The target is thiopurine S-methyltransferase from Gammaproteobacteria.

Target sequence: MDAQFWHDRWLANQIGFHQSDVNNYLQQYSAQWQLEKGQVIFVPLCGKSLDMLWLLDQGYRVIGIELSAIAVESFFVENKLIPTIRHEGHFTRWMLDELEIWCGDFFDLDPELLPTVHAVYDRAALIALPPEMRPRYQQHLARFLTQGAKELLITLDYPQSLISGPPFAVAEKEVLTLCETQFTVESLSRIELACDNGKFRQAGVQQWTEQVFLLTRL

Starting minibinder sequence: MTLKQRLVESMKENPETDPAKYLADAAVFFRGLWDGEGPEDIPDEVTEEIEERYSELYEEFLEEEKENQ

Computed backbone of the complex, before any changes:
Amino acid sequence: MDAQFWHDRWLANQIGFHQSDVNNYLQQYSAQWQLEKGQVIFVPLCGKSLDMLWLLDQGYRVIGIELSAIAVESFFVENKLIPTIRHEGHFTRWMLDELEIWCGDFFDLDPELLPTVHAVYDRAALIALPPEMRPRYQQHLARFLTQGAKELLITLDYPQSLISGPPFAVAEKEVLTLCETQFTVESLSRIELACDNGKFRQAGVQQWTEQVFLLTRL
Amino acid sequence: MTLKQRLVESMKENPETDPAKYLADAAVFFRGLWDGEGPEDIPDEVTEEIEERYSELYEEFLEEEKENQ
């Protein structure tokens, strides 16, 4: 499929939806991956994220994994995409040219089932997990990357004692601890913003911190 | 039916039979809430019930993982 197909889909999405649906940090920092067009980006716990359409429009191949069949269906239906679906073990693979979404449990996914993954995009995945799951998640994710491959990680931090989440607060110190044996960690951006989420504001969260990390697989 | 409504119905249908599926649907539901996607037509008490069940199921999932080591 040439780039025009995904570009047309991206433009149609912009006409029907606001640009704010795609994460600004992704758009700003994806160049830090230093990838060529056609290389593979893995998106764990991808939900129905429109960030995948943006990545496709940039010329990348995208592999997502998401256990919620409802989310996977919604992604294709809402974007008027017609995938080919194939069963593989405990997974269903939803495929359309440069896009592939594995519907199934991330922890059951063997990295050898995928082509070489050149980068990872983690937004709303790590911070969706309770603390006890995060070490297992990050360790499993590292298995998908070879030495030198990079992950773009976006996190949220706020006083966790005010509200339990999800989304959870994952401070920089925790990111360093989670990653210390398998990645180097570089902070690309750290921004304190007024919290605009009503439930969090009612709990007393007036500001929260968004942070962007570039992780490099050791 | 909205994505949030579909997720709520799925979670009501599968609370005991497929904990992993419940957790995944709940994670998508929460992502929608904190991304500000869609209307806030889900009652607060339903959201609180999902949050509570989410925590319970993660604890059960972790215990099962220990047994399989």

All structures and binding effects described here are predicted by computation, and none has been measured in the laboratory.

The first design carries R31P in helix 2 of the binder, where R31 hydrogen-bonds to the backbone of target L45, C46 and A124 and rests against A124. Adding R31P should make binding far weaker. The variant cannot be placed reliably on the target. Proline cannot donate these hydrogen bonds and probably distorts the helix as well. The starting sequence remains the incumbent, the best design so far.

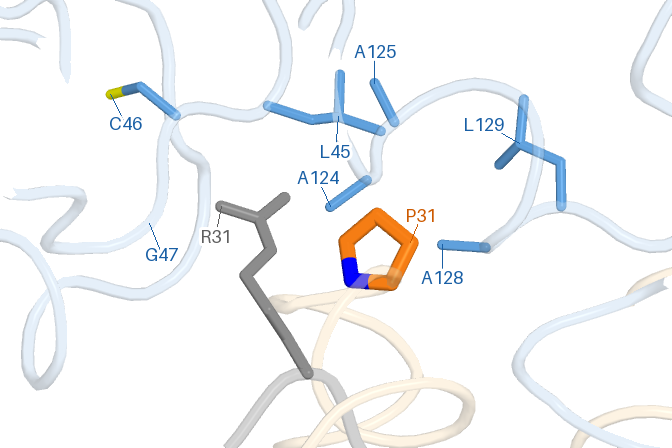
R31P laid onto the incumbent's pose, with the old side chain gray, the new one orange and target residues, including L45, C46 and A124, blue. These views use one predicted model apiece and draw its polar contacts as dashes; the discussion ignores those that don't recur across predictions.

E65Y replaces a helix 3 glutamate that forms a salt bridge with target R136. The binder bearing E65Y is predicted to engage the target about as tightly as the incumbent does, and it is not kept. The tyrosine hydrogen-bonds to R136 and lies against it, which may compensate for the lost charge pair.

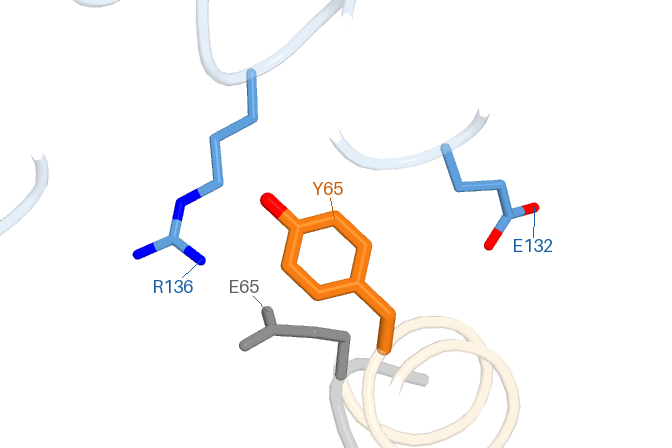
E65Y beside target E132 and R136, with the old binder laid onto the new pose.

R31F puts an aromatic ring in place of the arginine that bonds to the target backbone. The substitution is expected to reduce affinity sharply. No dependable bound arrangement emerges, suggesting that hydrophobic bulk cannot stand in for arginine's hydrogen-bond donors.

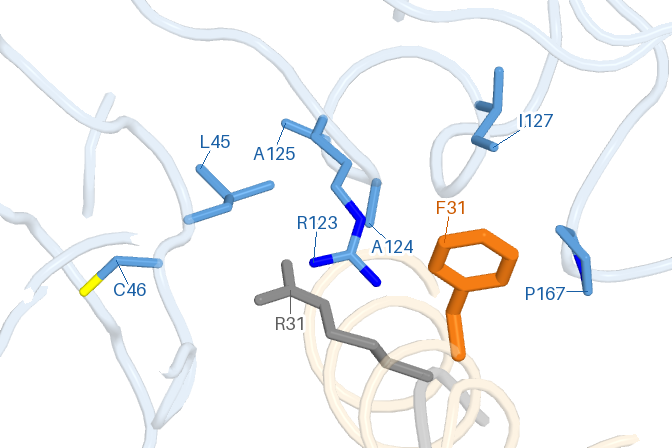
R31F among target residues including L45, C46, R123 and A124.

R6Y alters helix 1, where R6 leans on target I70 and forms a salt bridge with E73. It yields a binder that is modelled to grip the target far less firmly than the incumbent. Its position on the target is uncertain, but the loss of the charge complementing E73 is a plausible cause.

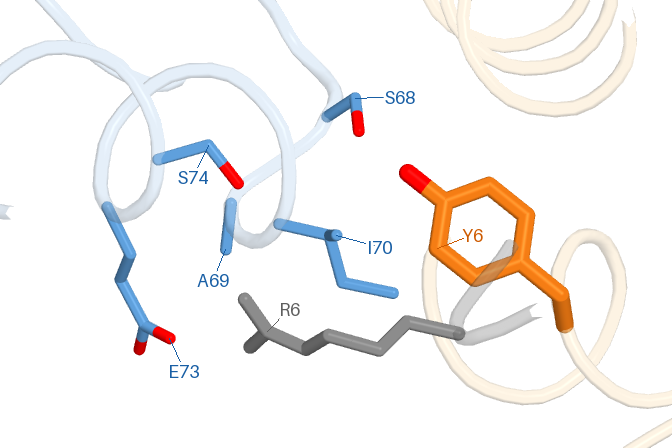
R6Y laid onto the incumbent's pose, near target I70, E73 and S74.

D25F replaces the helix 2 aspartate that hydrogen-bonds to target S68. It is a large predicted loss for binding, and the complex is left poorly defined. Phenylalanine has no group to take over that bond and may be too large for the site.

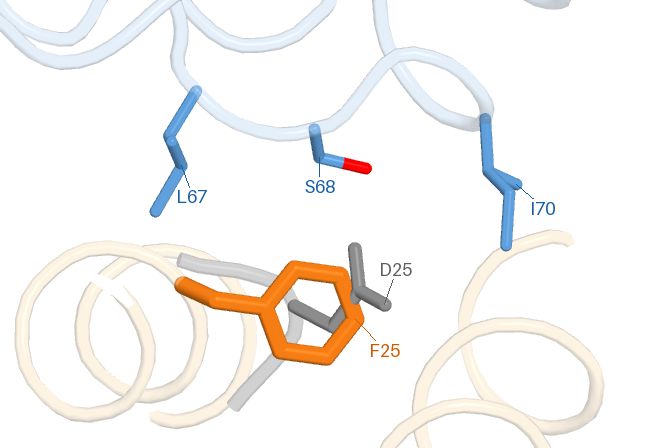
D25F with target L67, S68 and I70.

A24E changes the neighbouring alanine, whose methyl group sits against target L67 and S68. Adding A24E should weaken binding greatly. No clear binding mode is found, probably because this close approach leaves little room for a longer, charged side chain.

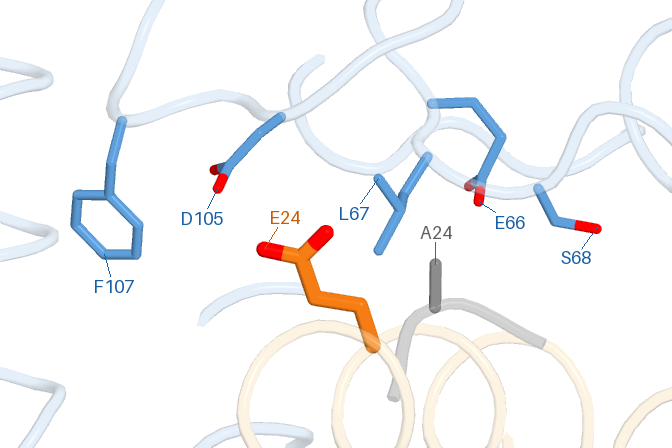
A24E with target E66, L67, S68, D105 and F107.

R31W exchanges the arginine contacting target L45, C46 and A124 for tryptophan. The binder bearing R31W is computed to engage the target much less tightly than the incumbent does. It has no trustworthy placement. Although the indole can donate a hydrogen bond, the rigid ring presumably cannot reproduce the reach and geometry of arginine.

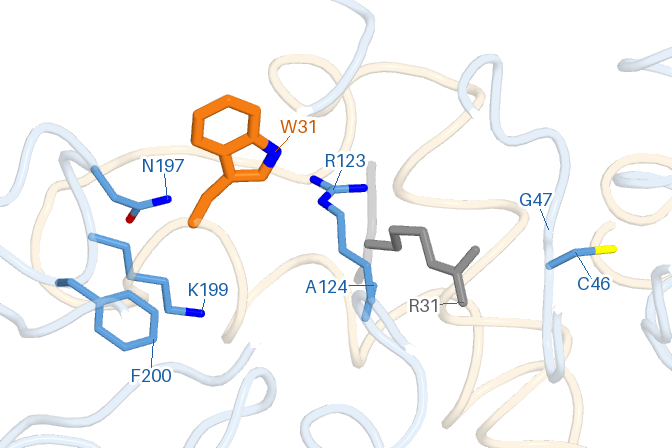
R31W laid onto the incumbent's pose, near target C46, G47, R123 and A124.

F61A trims a helix 3 phenylalanine that touches target M133. The substitution is roughly neutral with respect to predicted affinity and is not carried forward. The alanine makes no lasting contact with the target, so the ring's contact with M133 appears to contribute little.

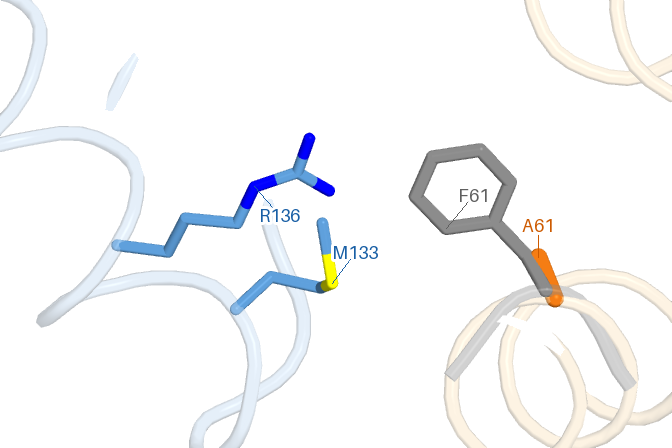
F61A with target M133 and R136.

L3F enlarges a helix 1 leucine lying against target K48 and I70. It yields a binder that is expected to grip the target more firmly, and this design becomes the incumbent. F3 keeps the leucine's partners and also reaches target A71 and S74. The broader packing seems to outweigh the loss, elsewhere, of the hydrogen bond from binder R31 to the backbone of target A124.

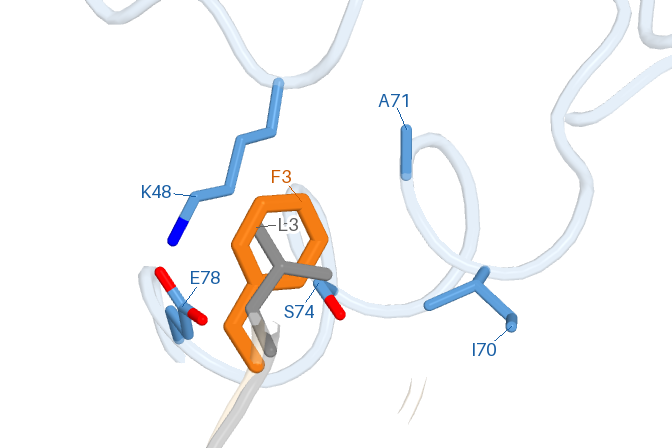
L3F with target K48, I70, A71, S74 and E78.

On the L3F background, W34H replaces a helix 2 tryptophan nestled among target R123, A124, I127, L156, P167 and W208. W34H is a predicted loss for binding. Histidine retains only the contact with P167, and its smaller, more polar ring likely underfills this mostly hydrophobic pocket.

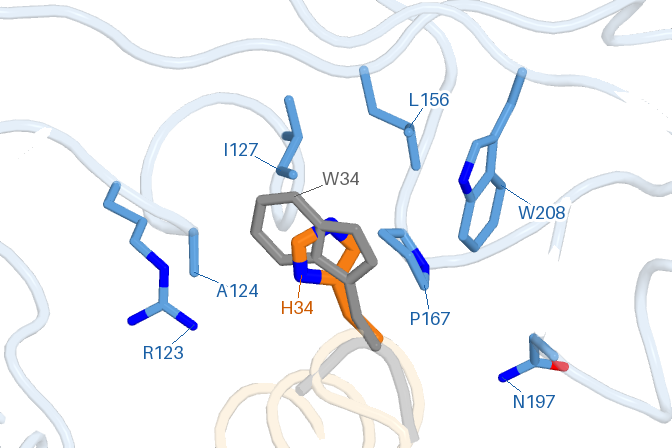
W34H among target residues including I127, L156, P167 and W208.

A20K lengthens a helix 2 alanine that only grazes target L67. Adding A20K should make binding tighter, and it joins L3F in the incumbent. The lysine lies along target D105 and forms a salt bridge with it. The gain probably comes from bringing a positive charge to an acidic loop residue beyond alanine's reach.

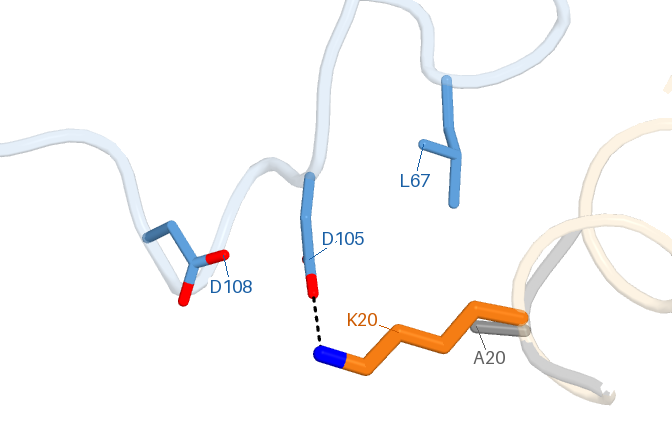
A20K with target L67, D105 and D108.

D25E adds a methylene to the aspartate that hydrogen-bonds to target S68. The binder bearing D25E is predicted to engage the target far less tightly than the incumbent does. The glutamate merely brushes target S68 and I70, the hydrogen bond is gone, and binder A24 loses its contact with S68. Because the charge is unchanged, side-chain length appears to be decisive here.

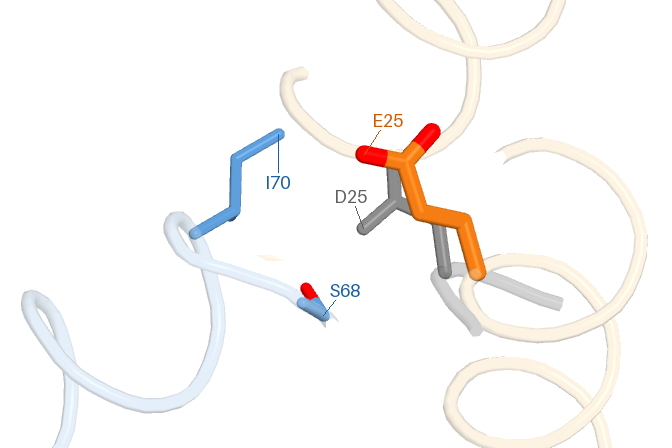
D25E with target S68 and I70.

F30M replaces a helix 2 phenylalanine resting on target P166. The substitution greatly reduces computed affinity. Methionine still touches P166, while binder F61 loses contact with target M133. Since F61A is about neutral, these contacts do not explain so large an effect. A flat aromatic face may suit the proline ring better than a flexible chain does.

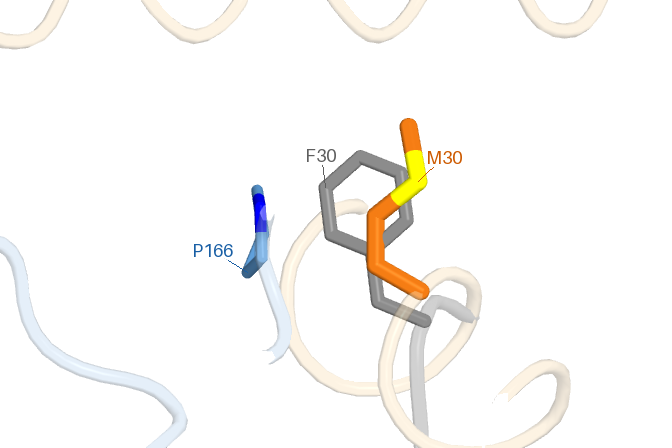
F30M with target P166.

R31G removes the side chain of R31, which in the current incumbent hydrogen-bonds to the backbone of target L45 and R123, touches A124 and lies near the positive charge of R123. It yields a binder that is modelled to grip the target much less firmly. Glycine holds no persistent contact with the target. Any relief of charge repulsion is apparently small beside the lost hydrogen bonds and packing.

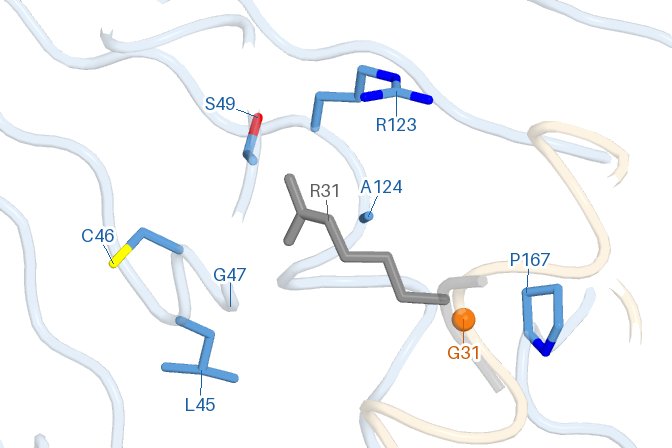
R31G among target residues including L45, C46, R123 and A124.

A24I places a branched hydrophobic residue where alanine meets target L67 and S68. A24I is a large predicted loss for binding, and the variant has no well-defined place on the target. Together with A24E, this suggests that the position is limited by space, whether the larger side chain is charged or nonpolar.

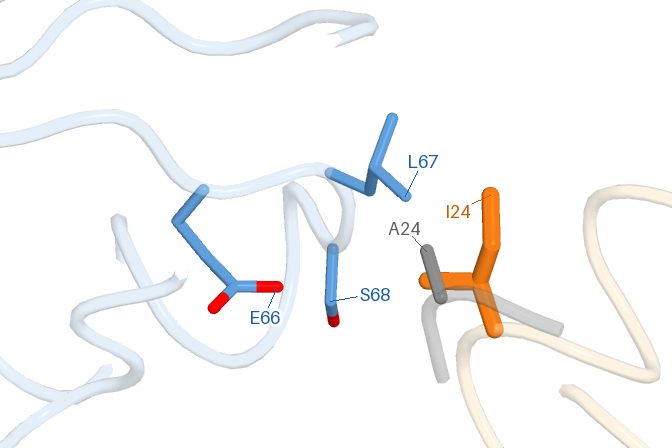
A24I with target E66, L67 and S68.

A27G removes the methyl group of a helix 2 alanine that has no consistent contact with the target. Adding A27G should make binding weaker. Glycine has no such contact either, but binder R31 loses its hydrogen bond to the backbone of target R123 and no longer lies near that residue's charge. The effect is probably indirect, with glycine loosening the helix that carries much of the interface.

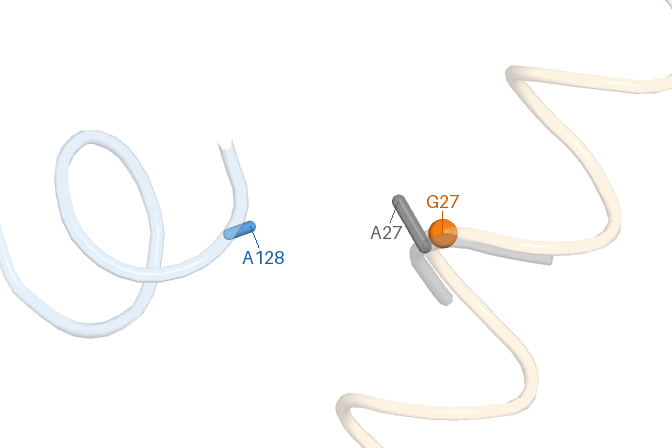
A27G with target A128.

G32A adds a methyl group to a helix 2 glycine that likewise makes no sustained target contact. The binder bearing G32A is expected to engage the target more tightly than the incumbent does, and the substitution is kept. A32 gains no stable contact of its own. Binder R31, however, trades its backbone hydrogen bond with target R123 for one with C46, and binder E37 gains a salt bridge with target K48 while approaching the like-charged E78. Alanine favors helical structure more than glycine does, so it may steady helix 2 and help position the loop that follows.

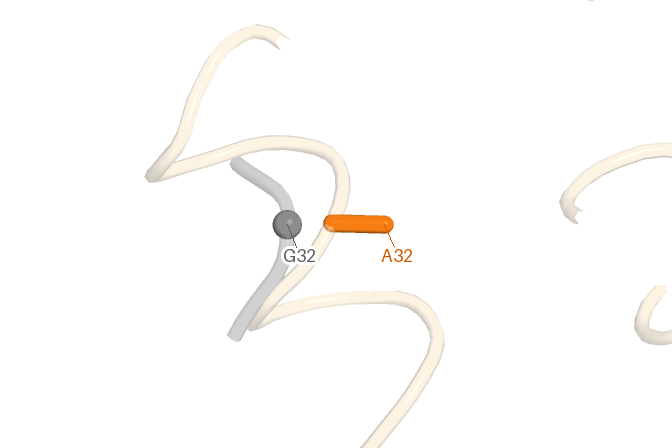
G32A, with no target residue close enough to be drawn.

The best design overall is L3F+A20K+G32A, which is predicted to bind far more tightly than the starting sequence through a confidently modelled interface.

Final sequence: MTFKQRLVESMKENPETDPKKYLADAAVFFRALWDGEGPEDIPDEVTEEIEERYSELYEEFLEEEKENQ

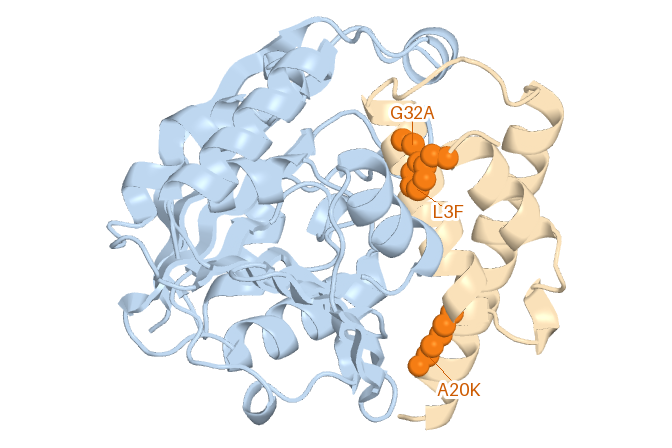
The whole final complex, with the target pale blue, the binder pale orange and the side chains of L3F+A20K+G32A as orange spheres.

For this target, the predictions favor a binder centred on helix 2. Position 31 calls for arginine, which donates hydrogen bonds to the target backbone around L45 and C46. Position 25 suits the short aspartate that bonds to target S68, and position 24 a small alanine against L67 and S68. Aromatic residues are preferred at 30 and 34, with phenylalanine on target P166 and tryptophan among L156, P167 and W208. Lysine at 20 pairs with target D105, and alanine is favored over glycine at 27 and 32, even without direct contact.

On helix 1, the predictions favor phenylalanine at 3, spread over target K48, I70, A71 and S74, and arginine at 6 opposite E73. Helix 3 is more tolerant where tested, accepting alanine at 61 or tyrosine at 65 with little change in predicted binding. Its other contacts, such as binder E51 with target K199 and binder Y54 with target A128 and P166, are untested.

The changes to avoid, according to these predictions, are replacing binder R31 or R6, enlarging A24, lengthening D25 even with its charge preserved, giving up the large rings at 30 and 34, and placing glycine within helix 2.